# Tracing Mutations Across an Antibody Interface with a DUF1488 Protein

The starting design was an antibody Fv set against a largely helical patch of a DUF1488 family protein from Caballeronia. All structures and binding outcomes here were computed rather than measured.

Target: MSADQRGVTFVLASKYGSVECTILRATLEACFWLPPNADDAKTLKIFHDGADRIQAIALRKLLAHPAARLELTTADFLRG

Starting design: VH: EVQLVESGGGLVQPGKSLKLSCEASGFNFSSDLMHWVRQAPGRGLESVAYIRDDEDDLKYADAVKGRFTVSRDNAKNLLFLQMNILKSEDTAMYYCARGYEAKLYWGQGTMVTVSS VL: DIQMTQSPSSLPASLGDRVTINCQASQDSNRRLNWYQQKPGKAPKLLIYYTDKLADGVPSRFSGSGSGRDSSFTISSLESEDIGSYYCQQLDSGDITFGPGTKLEIK

Backbone model:
């Protein structure tokens, strides 16, 4: 997995194979309270702290909308 | 179900100390950002302090810096606010709040009255 | 530090009225702006989060909107149970800032 200006990119393992996923920085800021100017190390720490939930949401999105790559947005977490 | 229960409020004289507690349940406490928010009688809401799960990431309102200390015990699901050198302007209902996604989840509050 | 204002500070209204409360912040919240209702003696209740999303169990007569530094909260048809104080609240990382509040009263 890696962090950059767009967010954190990771691999989601599923029963249909591996899918590349990216959670956007805006999503981490809104849903995981990432500071706006966080460096990559802080960004990865917050990602790891929330990894179980991020992977669960990614899998739910993949199953509902199969794709070769996924992008996780605030809409995927702020449902309701 | 998320539950937050504050305790430790009461009547105290100016210059004295008081320690508030917040007991959390129904969520993974150790990974969530926690807040103290207060409201003086008849007044609006004011942020007091926050602390992340790593305890190295915390911040205080200017009005309480140097007097209040926020801390947490992740093993016991407790958030604390140590309030030293209390002033009459610290009189307020003190709420514990959980930051989760774009929301705050609130406890019922505990009342602190600082009066002679 | 973020400065926030709300207008009006006090709002008398009649049952059935459309009510709008405005909030302005010194910095763009990047949509991390919430609205709370507070009854006397009670903790604040979340109504709207992330500018325009309705919290669970909140009636659809409540709505929010906004862009940049400006946000508004609307009750489409005022009911007697809507009496109380209303606060906007902005998030910035771990920092939270509240507006000064609006007292909503039934005429």
């Amino acid at each position: 997995m890696s962090a950059d200006q767009r967010g954190v990119t990771f691999v989601l393992a599923s029963k249909y194979g591996s899918v590349e996923c990216t959670i956007l920085r805006a999503t981490l800021e809104a849903c995981f309270w990432l500071p706006p100017n966080a460096d990559d190390a802080k960004t990865l720490k917050i990602f790891h702290d929330g990894a179980d939930r991020i992977q669960a949401i990614a899998l739910r999105k993949l199953l509902a909308h199969p794709a070769a790559r996924l992008e996780l947005t605030t809409a995927d977490f702020l449902r309701g | 179900e998320v539950q937050l229960v504050e305790s430790g409020g009461g009547l105290v004289q100016p210059g004295k100390s008081l320690k508030l507690s917040c007991e959390a349940s129904g969520f993974n406490f150790s990974s969530d950002l926690m807040h103290w928010v207060r409201q003086a009688p008849g007044r609006g809401l004011e942020s007091v302090a926050y602390i992340r799960d790593d305890e190295d990431d915390l911040k205080y309102a200017d009005a309480v810096k140097g007097r209040f200390t926020v801390s947490r015990d992740n093993a016991k699901n407790l958030l604390f606010l140590q309030m030293n050198i209390l002033k009459s302007e610290d009189t307020a209902m003190y709420y514990c709040a959980r930051g989760y996604e774009a929301k705050l989840y609130w406890g019922q509050g505990t009342m602190v009255t600082v009066s002679s | 530090d973020i400065q926030m204002t709300q207008s009006p500070s006090s709002l008398p209204a009649s049952l059935g009225d459309r009510v709008t409360i405005n909030c302005q912040a010194s910095q763009d919240s990047n949509r991390r702006l919430n609205w709370y209702q507070q009854k006397p003696g009670k903790a604040p209740k979340l109504l709207i989060y992330y500018t325009d999303k309705l919290a669970d169990g909140v009636p659809s007569r409540f709505s929010g909107s906004g862009s940049g530094r400006d946000s508004s909260f609307t009750i489409s048809s005022l009911e007697s149970e809507d009496i109380g104080s209303y606060y906007c609240q902005q998030l910035d990382s771990g920092d939270i800032t509240f507006g000064p509040g609006t007292k909503l009263e039934i005429k």

Residues are numbered sequentially along each chain, not by an antibody scheme. Target Trp33, in a loop, lay among heavy-chain Leu33, His35 and Arg52 and light-chain Leu91 and Ile96. Heavy-chain Asp53, Asp57 and Glu101 formed salt bridges with target Lys45, Lys42 and Arg53, respectively, while light-chain Tyr49, Tyr50 and Lys53 covered target Leu78. Each mutant was made from, and compared with, the best design so far, called the template.

## 1. Heavy-chain D57Y + light-chain D56Q

In predicted binding, D57Y + D56Q made the antibody inferior to the template. Tyrosine could not replace the charge that paired heavy-chain Asp57 with target Lys42, whereas light-chain Asp56 had only grazed target Gly80. The lost salt bridge was the likelier cause, but the mutations came together and gave no reliable pose.

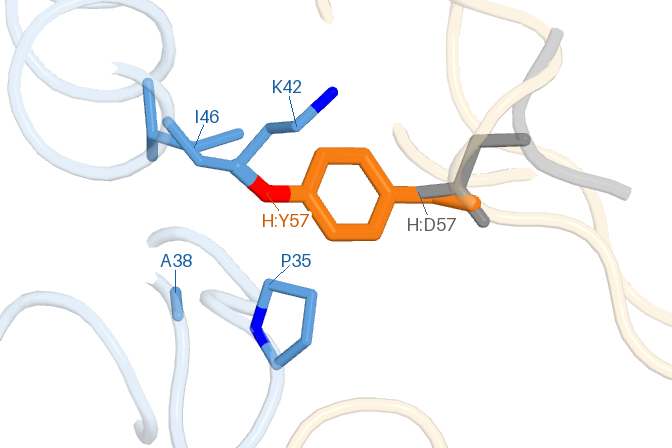
Heavy-chain D57Y near target Lys42 and Ile46, with the old side chain gray, the new one orange and target residues blue. These views use one predicted model apiece and draw its polar contacts as dashes; the text follows the consensus of the predictions, so the two can differ.

## 2. Light-chain Y50R

The Y50R mutant was expected to bind less tightly than the template. Tyr50 had rested on target Ala30, Thr74 and Leu78. The arginine could not be placed with confidence, but a flexible, charged side chain plausibly suited this mostly nonpolar patch less than a ring did.

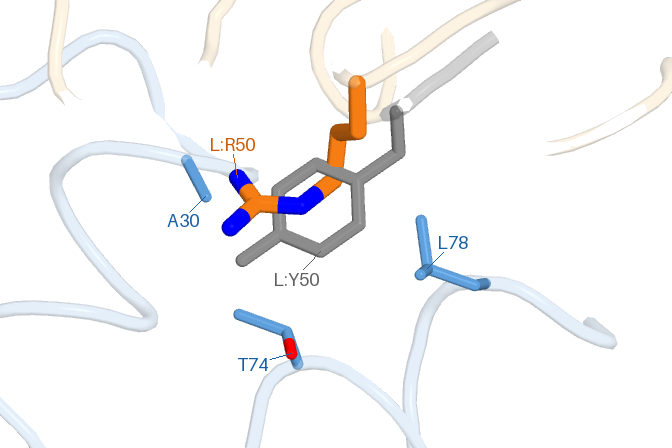
Light-chain Y50R beside target Ala30, Thr74 and Leu78.

## 3. Light-chain Y50F + D56V

With Y50F + D56V, the predicted hold was neither tighter nor looser, so the template stayed. Phenylalanine preserved the ring that had met target Ala30, Thr74 and Leu78, suggesting that the hydroxyl mattered little. An uncertain pose and the accompanying valine left that inference tentative.

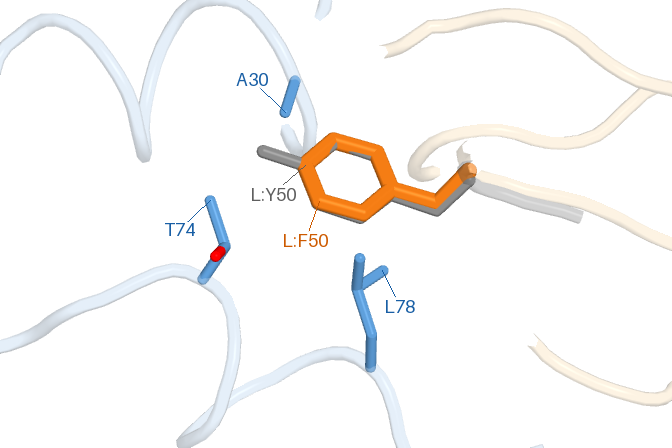
Light-chain Y50F beside target Ala30, Thr74 and Leu78.

## 4. Heavy-chain S31N + A102G

S31N + A102G likely made a looser binder than the template, as modelled. Ser31 had only brushed target Asp49, but Ala102 had touched target Leu78 and shared a backbone hydrogen bond with target Ala30. Glycine may have cost packing and loosened the loop, though no dependable structure emerged.

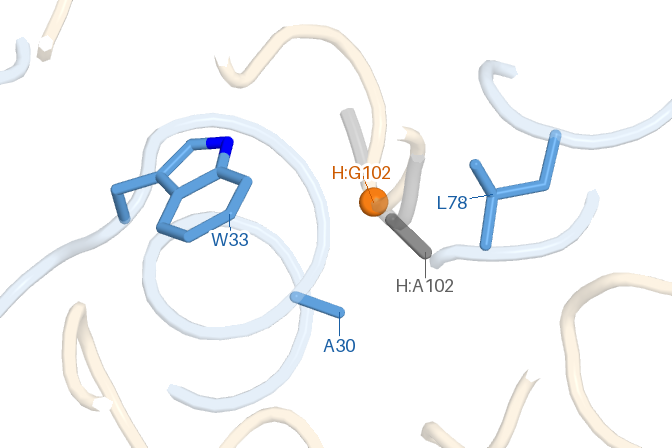
Heavy-chain A102G with target Ala30, Trp33 and Leu78.

## 5. Heavy-chain R52S

The R52S mutant was a worse predicted binder than the template. Arg52 had lain against target Trp33 and hydrogen-bonded to its backbone. The new pose was uncertain, but serine was probably too short for either role, a loss that apparently outweighed any relief of repulsion from target Lys42.

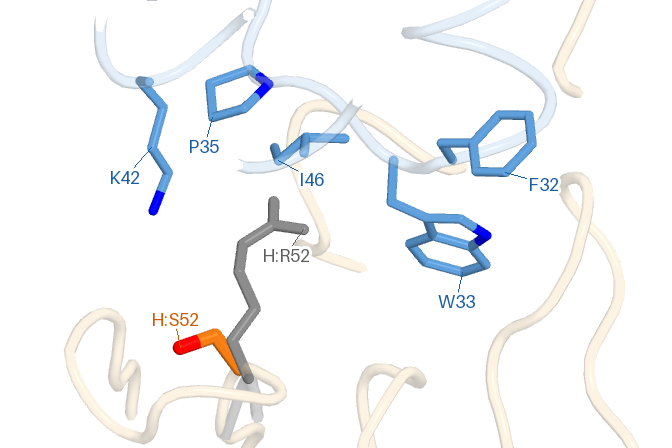
Heavy-chain R52S, laid onto the template's pose, near target Trp33 and Lys42.

## 6. Light-chain Y49F + S93T

Under Y49F + S93T, the computed interface became neither stronger nor weaker, and neither mutation was kept. Phe49 retained target Leu78 and, along with light-chain Asp56, reached target Gly80. Thr93 spanned target Trp33 through Pro36, where serine had met only Pro35. Broader contact did not by itself improve the prediction.

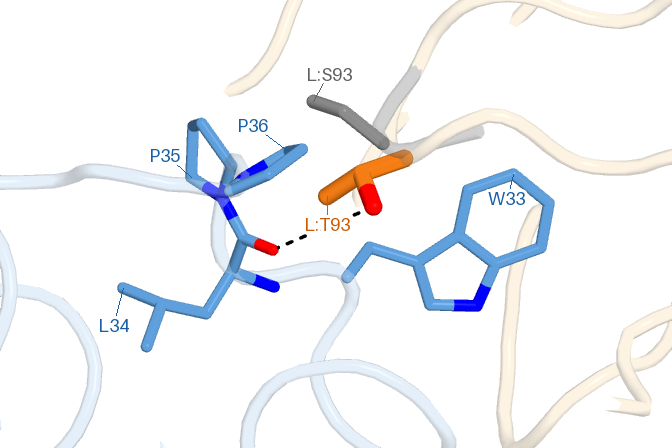
Light-chain S93T along target Trp33, Leu34, Pro35 and Pro36.

## 7. Heavy-chain D54Y + light-chain I96Y

D54Y + I96Y left the antibody inferior to the template in predicted binding. Asp54 had sat just within reach of target Lys42, and Ile96 against target Trp33. Losing an acid near lysine or crowding the tryptophan could have been responsible, but no trustworthy pose distinguished these possibilities.

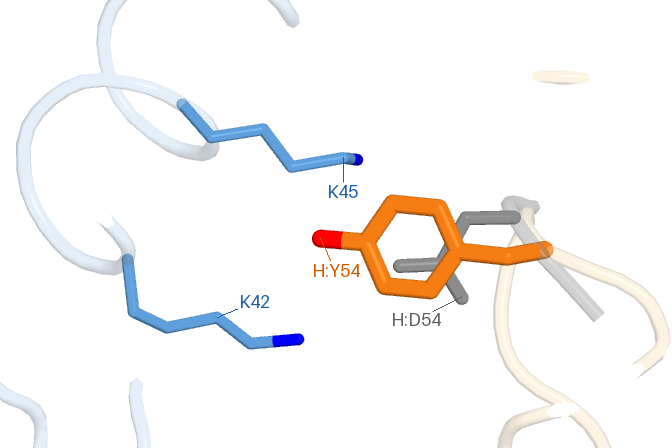
Heavy-chain D54Y, laid onto the template's pose, near target Lys42 and Lys45.

## 8. Heavy-chain D54A + light-chain R32A

The D54A + R32A mutant was expected to bind less tightly than the template. Alanines removed the acid near target Lys42 and the arginine resting on target Ala30, and the pose was unresolved. Both mutants lacking Asp54 had now fared worse, although neither isolated its contribution.

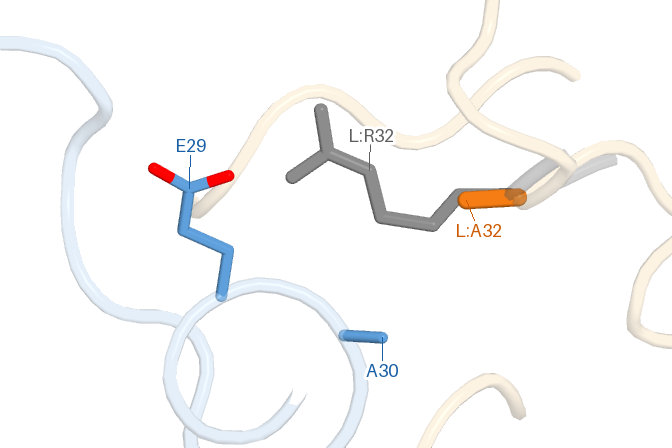
Light-chain R32A near target Glu29 and Ala30.

## 9. Heavy-chain E101D + light-chain L91R

With E101D + L91R, the predicted hold became far tighter, and this mutant became the template. Like the leucine before it, Arg91 lay against target Trp33, but it also hydrogen-bonded to the backbone of target Glu29 and Ala30. Arginine's long stem and hydrogen-donating tip suit that combination. The shorter Asp101 kept glutamate's salt bridge to target Arg53 and its backbone bonds to target Cys31 and Trp33.

Nearby, light-chain Arg32 gained a salt bridge with target Glu29 and light-chain Ser93 bonded to the target's Trp33 backbone, while heavy-chain Ala102 lost its bond to target Ala30. The new polar network plausibly explained the gain, but neither mutation could be credited alone.

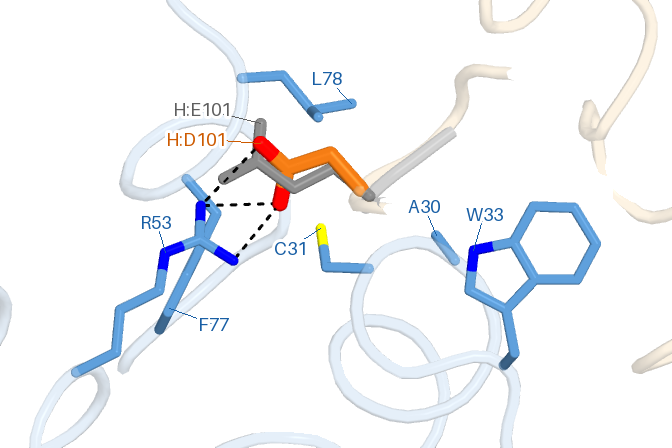
Heavy-chain E101D among target Cys31, Trp33, Arg53 and Leu78.

## 10. Heavy-chain D53E

D53E likely made a looser binder than the new template, according to the prediction. Glutamate kept the salt bridge to target Lys45 but lay near the like charge of target Asp49. Heavy-chain Arg52 also lost its contact with target Trp33 and its bond to the target's Phe32 backbone, suggesting that the extra length disturbed this neighbor.

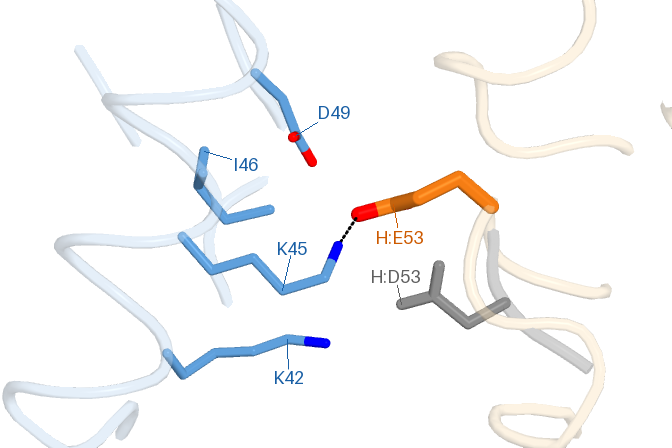
Heavy-chain D53E near target Lys45 and Asp49.

## 11. Heavy-chain Y100H

The Y100H mutant was about as good a predicted binder as the template, which was retained. Tyr100 had leaned on target Arg53 and hydrogen-bonded to it, whereas histidine only skimmed target Cys31, Trp33 and Arg53. The contacts did not explain why this loss was tolerated.

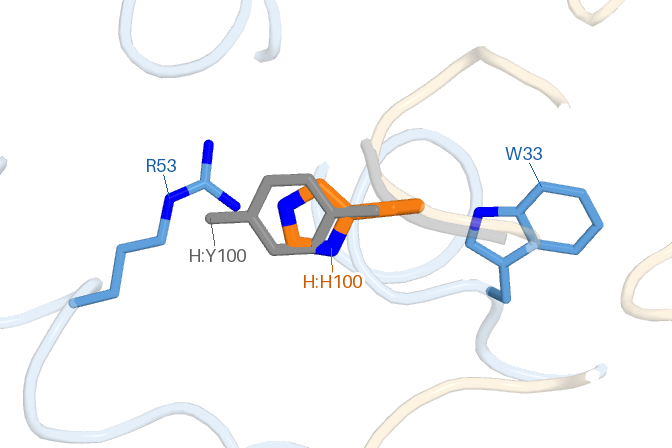
Heavy-chain Y100H with target Trp33 and Arg53.

## 12. Heavy-chain A102E + light-chain Y49D

Under A102E + Y49D, the computed interface became far weaker than the template's. Both original residues had touched target Leu78. No reliable pose emerged, but acids beside a leucine would presumably give up favorable contact with water for little in return.

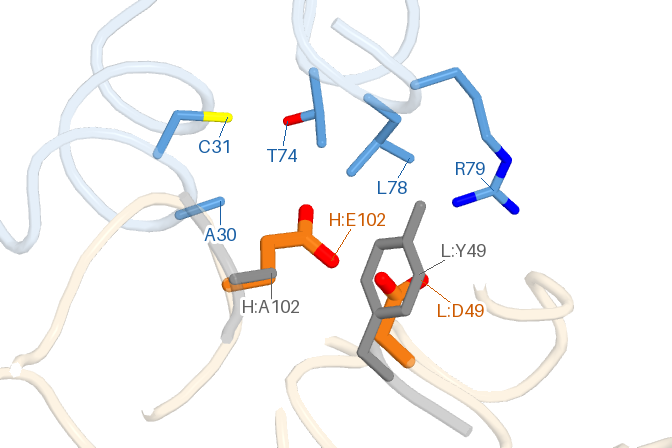
Heavy-chain A102E + light-chain Y49D around target Thr74, Leu78 and Arg79.

## 13. Light-chain G94L

In predicted binding, G94L made the antibody superior to the template, and it was carried forward. Glycine had scarcely reached target Trp33, while leucine settled against both Trp33 and Pro35. Light-chain Ser93 and Ile96 gained contact with target Pro36 and Trp33, respectively. Better nonpolar coverage of this loop apparently outweighed the packing lost between heavy-chain Asp101 and Ala102 and target Leu78, and between light-chain Tyr50 and target Ala30.

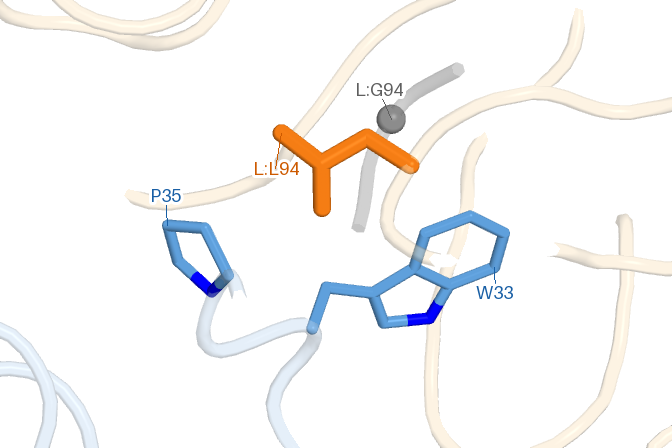
Light-chain G94L beside target Trp33 and Pro35.

## 14. Heavy-chain D56Y + light-chain L54H

The D56Y + L54H mutant was expected to bind far less tightly than the template. Heavy-chain Asp56 had grazed target Lys42, and tyrosine found no lasting contact. His54 brushed target Arg79 and Gly80, where leucine had made no steady contact, and light-chain Tyr49 came off target Leu78. Reduced charge attraction may have contributed, but these modest changes hardly explained so large a drop.

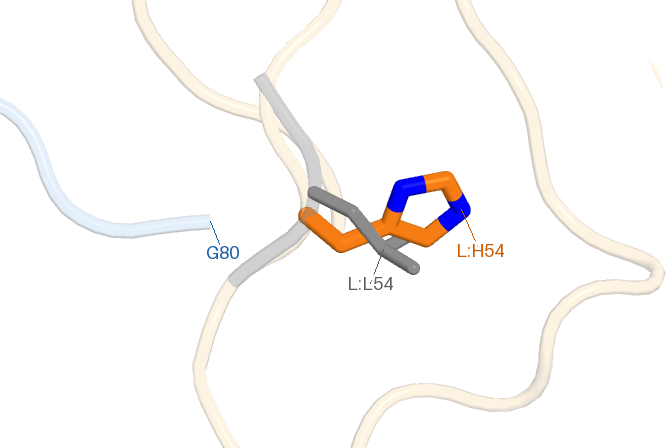
Light-chain L54H near target Gly80.

## 15. Heavy-chain A102F + K103S

With A102F + K103S, the predicted hold was tighter than the template's, and both mutations were kept. Ala102 had by then only skimmed target Ala30 and Leu78, whereas phenylalanine nestled against target Cys31, Thr74, Phe77 and Leu78. Ser103, like lysine, hardly touched target Trp33.

Heavy-chain Asp101 gained a salt bridge with target Arg79, while heavy-chain Leu104, light-chain Tyr49 and light-chain Arg91 lost packing on target Trp33, Leu78 and Ala30, respectively. Filling the nonpolar patch seemed the likeliest benefit, although removing a positive charge may also have helped.

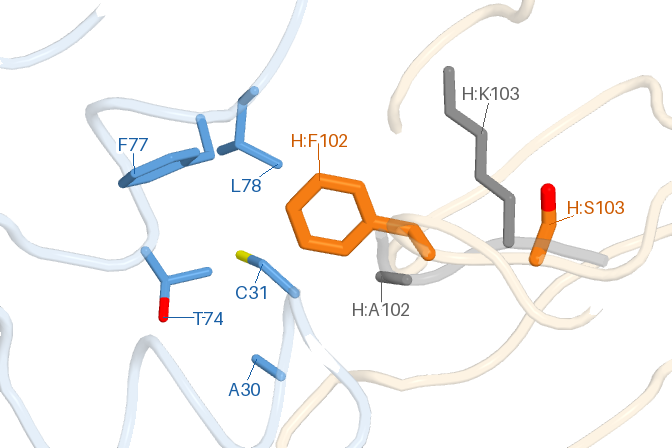
Heavy-chain A102F + K103S with target Cys31, Thr74, Phe77 and Leu78.

## The final design and what the target wants

The best design combined heavy-chain E101D + A102F + K103S with light-chain L91R + G94L. Its interface was confidently modelled, and its predicted binding was far better than the starting design's.

Final design: VH: EVQLVESGGGLVQPGKSLKLSCEASGFNFSSDLMHWVRQAPGRGLESVAYIRDDEDDLKYADAVKGRFTVSRDNAKNLLFLQMNILKSEDTAMYYCARGYDFSLYWGQGTMVTVSS VL: DIQMTQSPSSLPASLGDRVTINCQASQDSNRRLNWYQQKPGKAPKLLIYYTDKLADGVPSRFSGSGSGRDSSFTISSLESEDIGSYYCQQRDSLDITFGPGTKLEIK

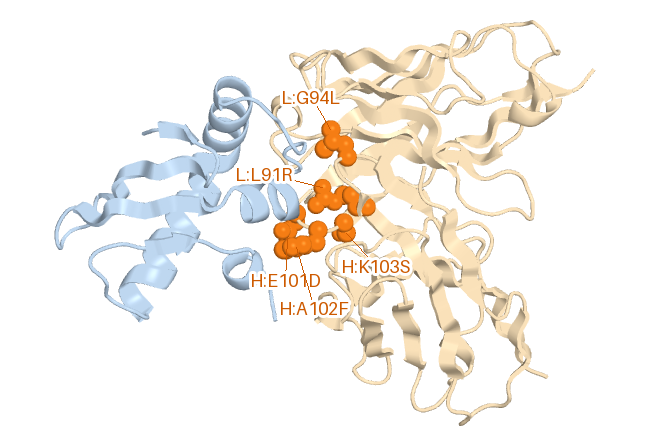
The whole final complex, with the target pale blue, the binder pale orange and side chains that differ from the start as orange spheres.

The predictions favored enclosing target Trp33 with heavy-chain Leu33 and His35, nonpolar side chains at light-chain 94 and 96, and arginines at heavy-chain 52 and light-chain 91 that also bonded to the target's backbone. They favored aromatic rings at heavy-chain 102 and light-chain 50 against the patch around target Leu78. They also favored aspartates at heavy-chain 53, 54 and 57 facing target Lys42 and Lys45, and at heavy-chain 101 facing target Arg53 and Arg79.

They disfavored shrinking heavy-chain Arg52, lengthening heavy-chain Asp53 and replacing light-chain Tyr50 with arginine. On the less direct evidence of paired mutations, they also argued against placing acids beside target Leu78 or removing those near target Lys42.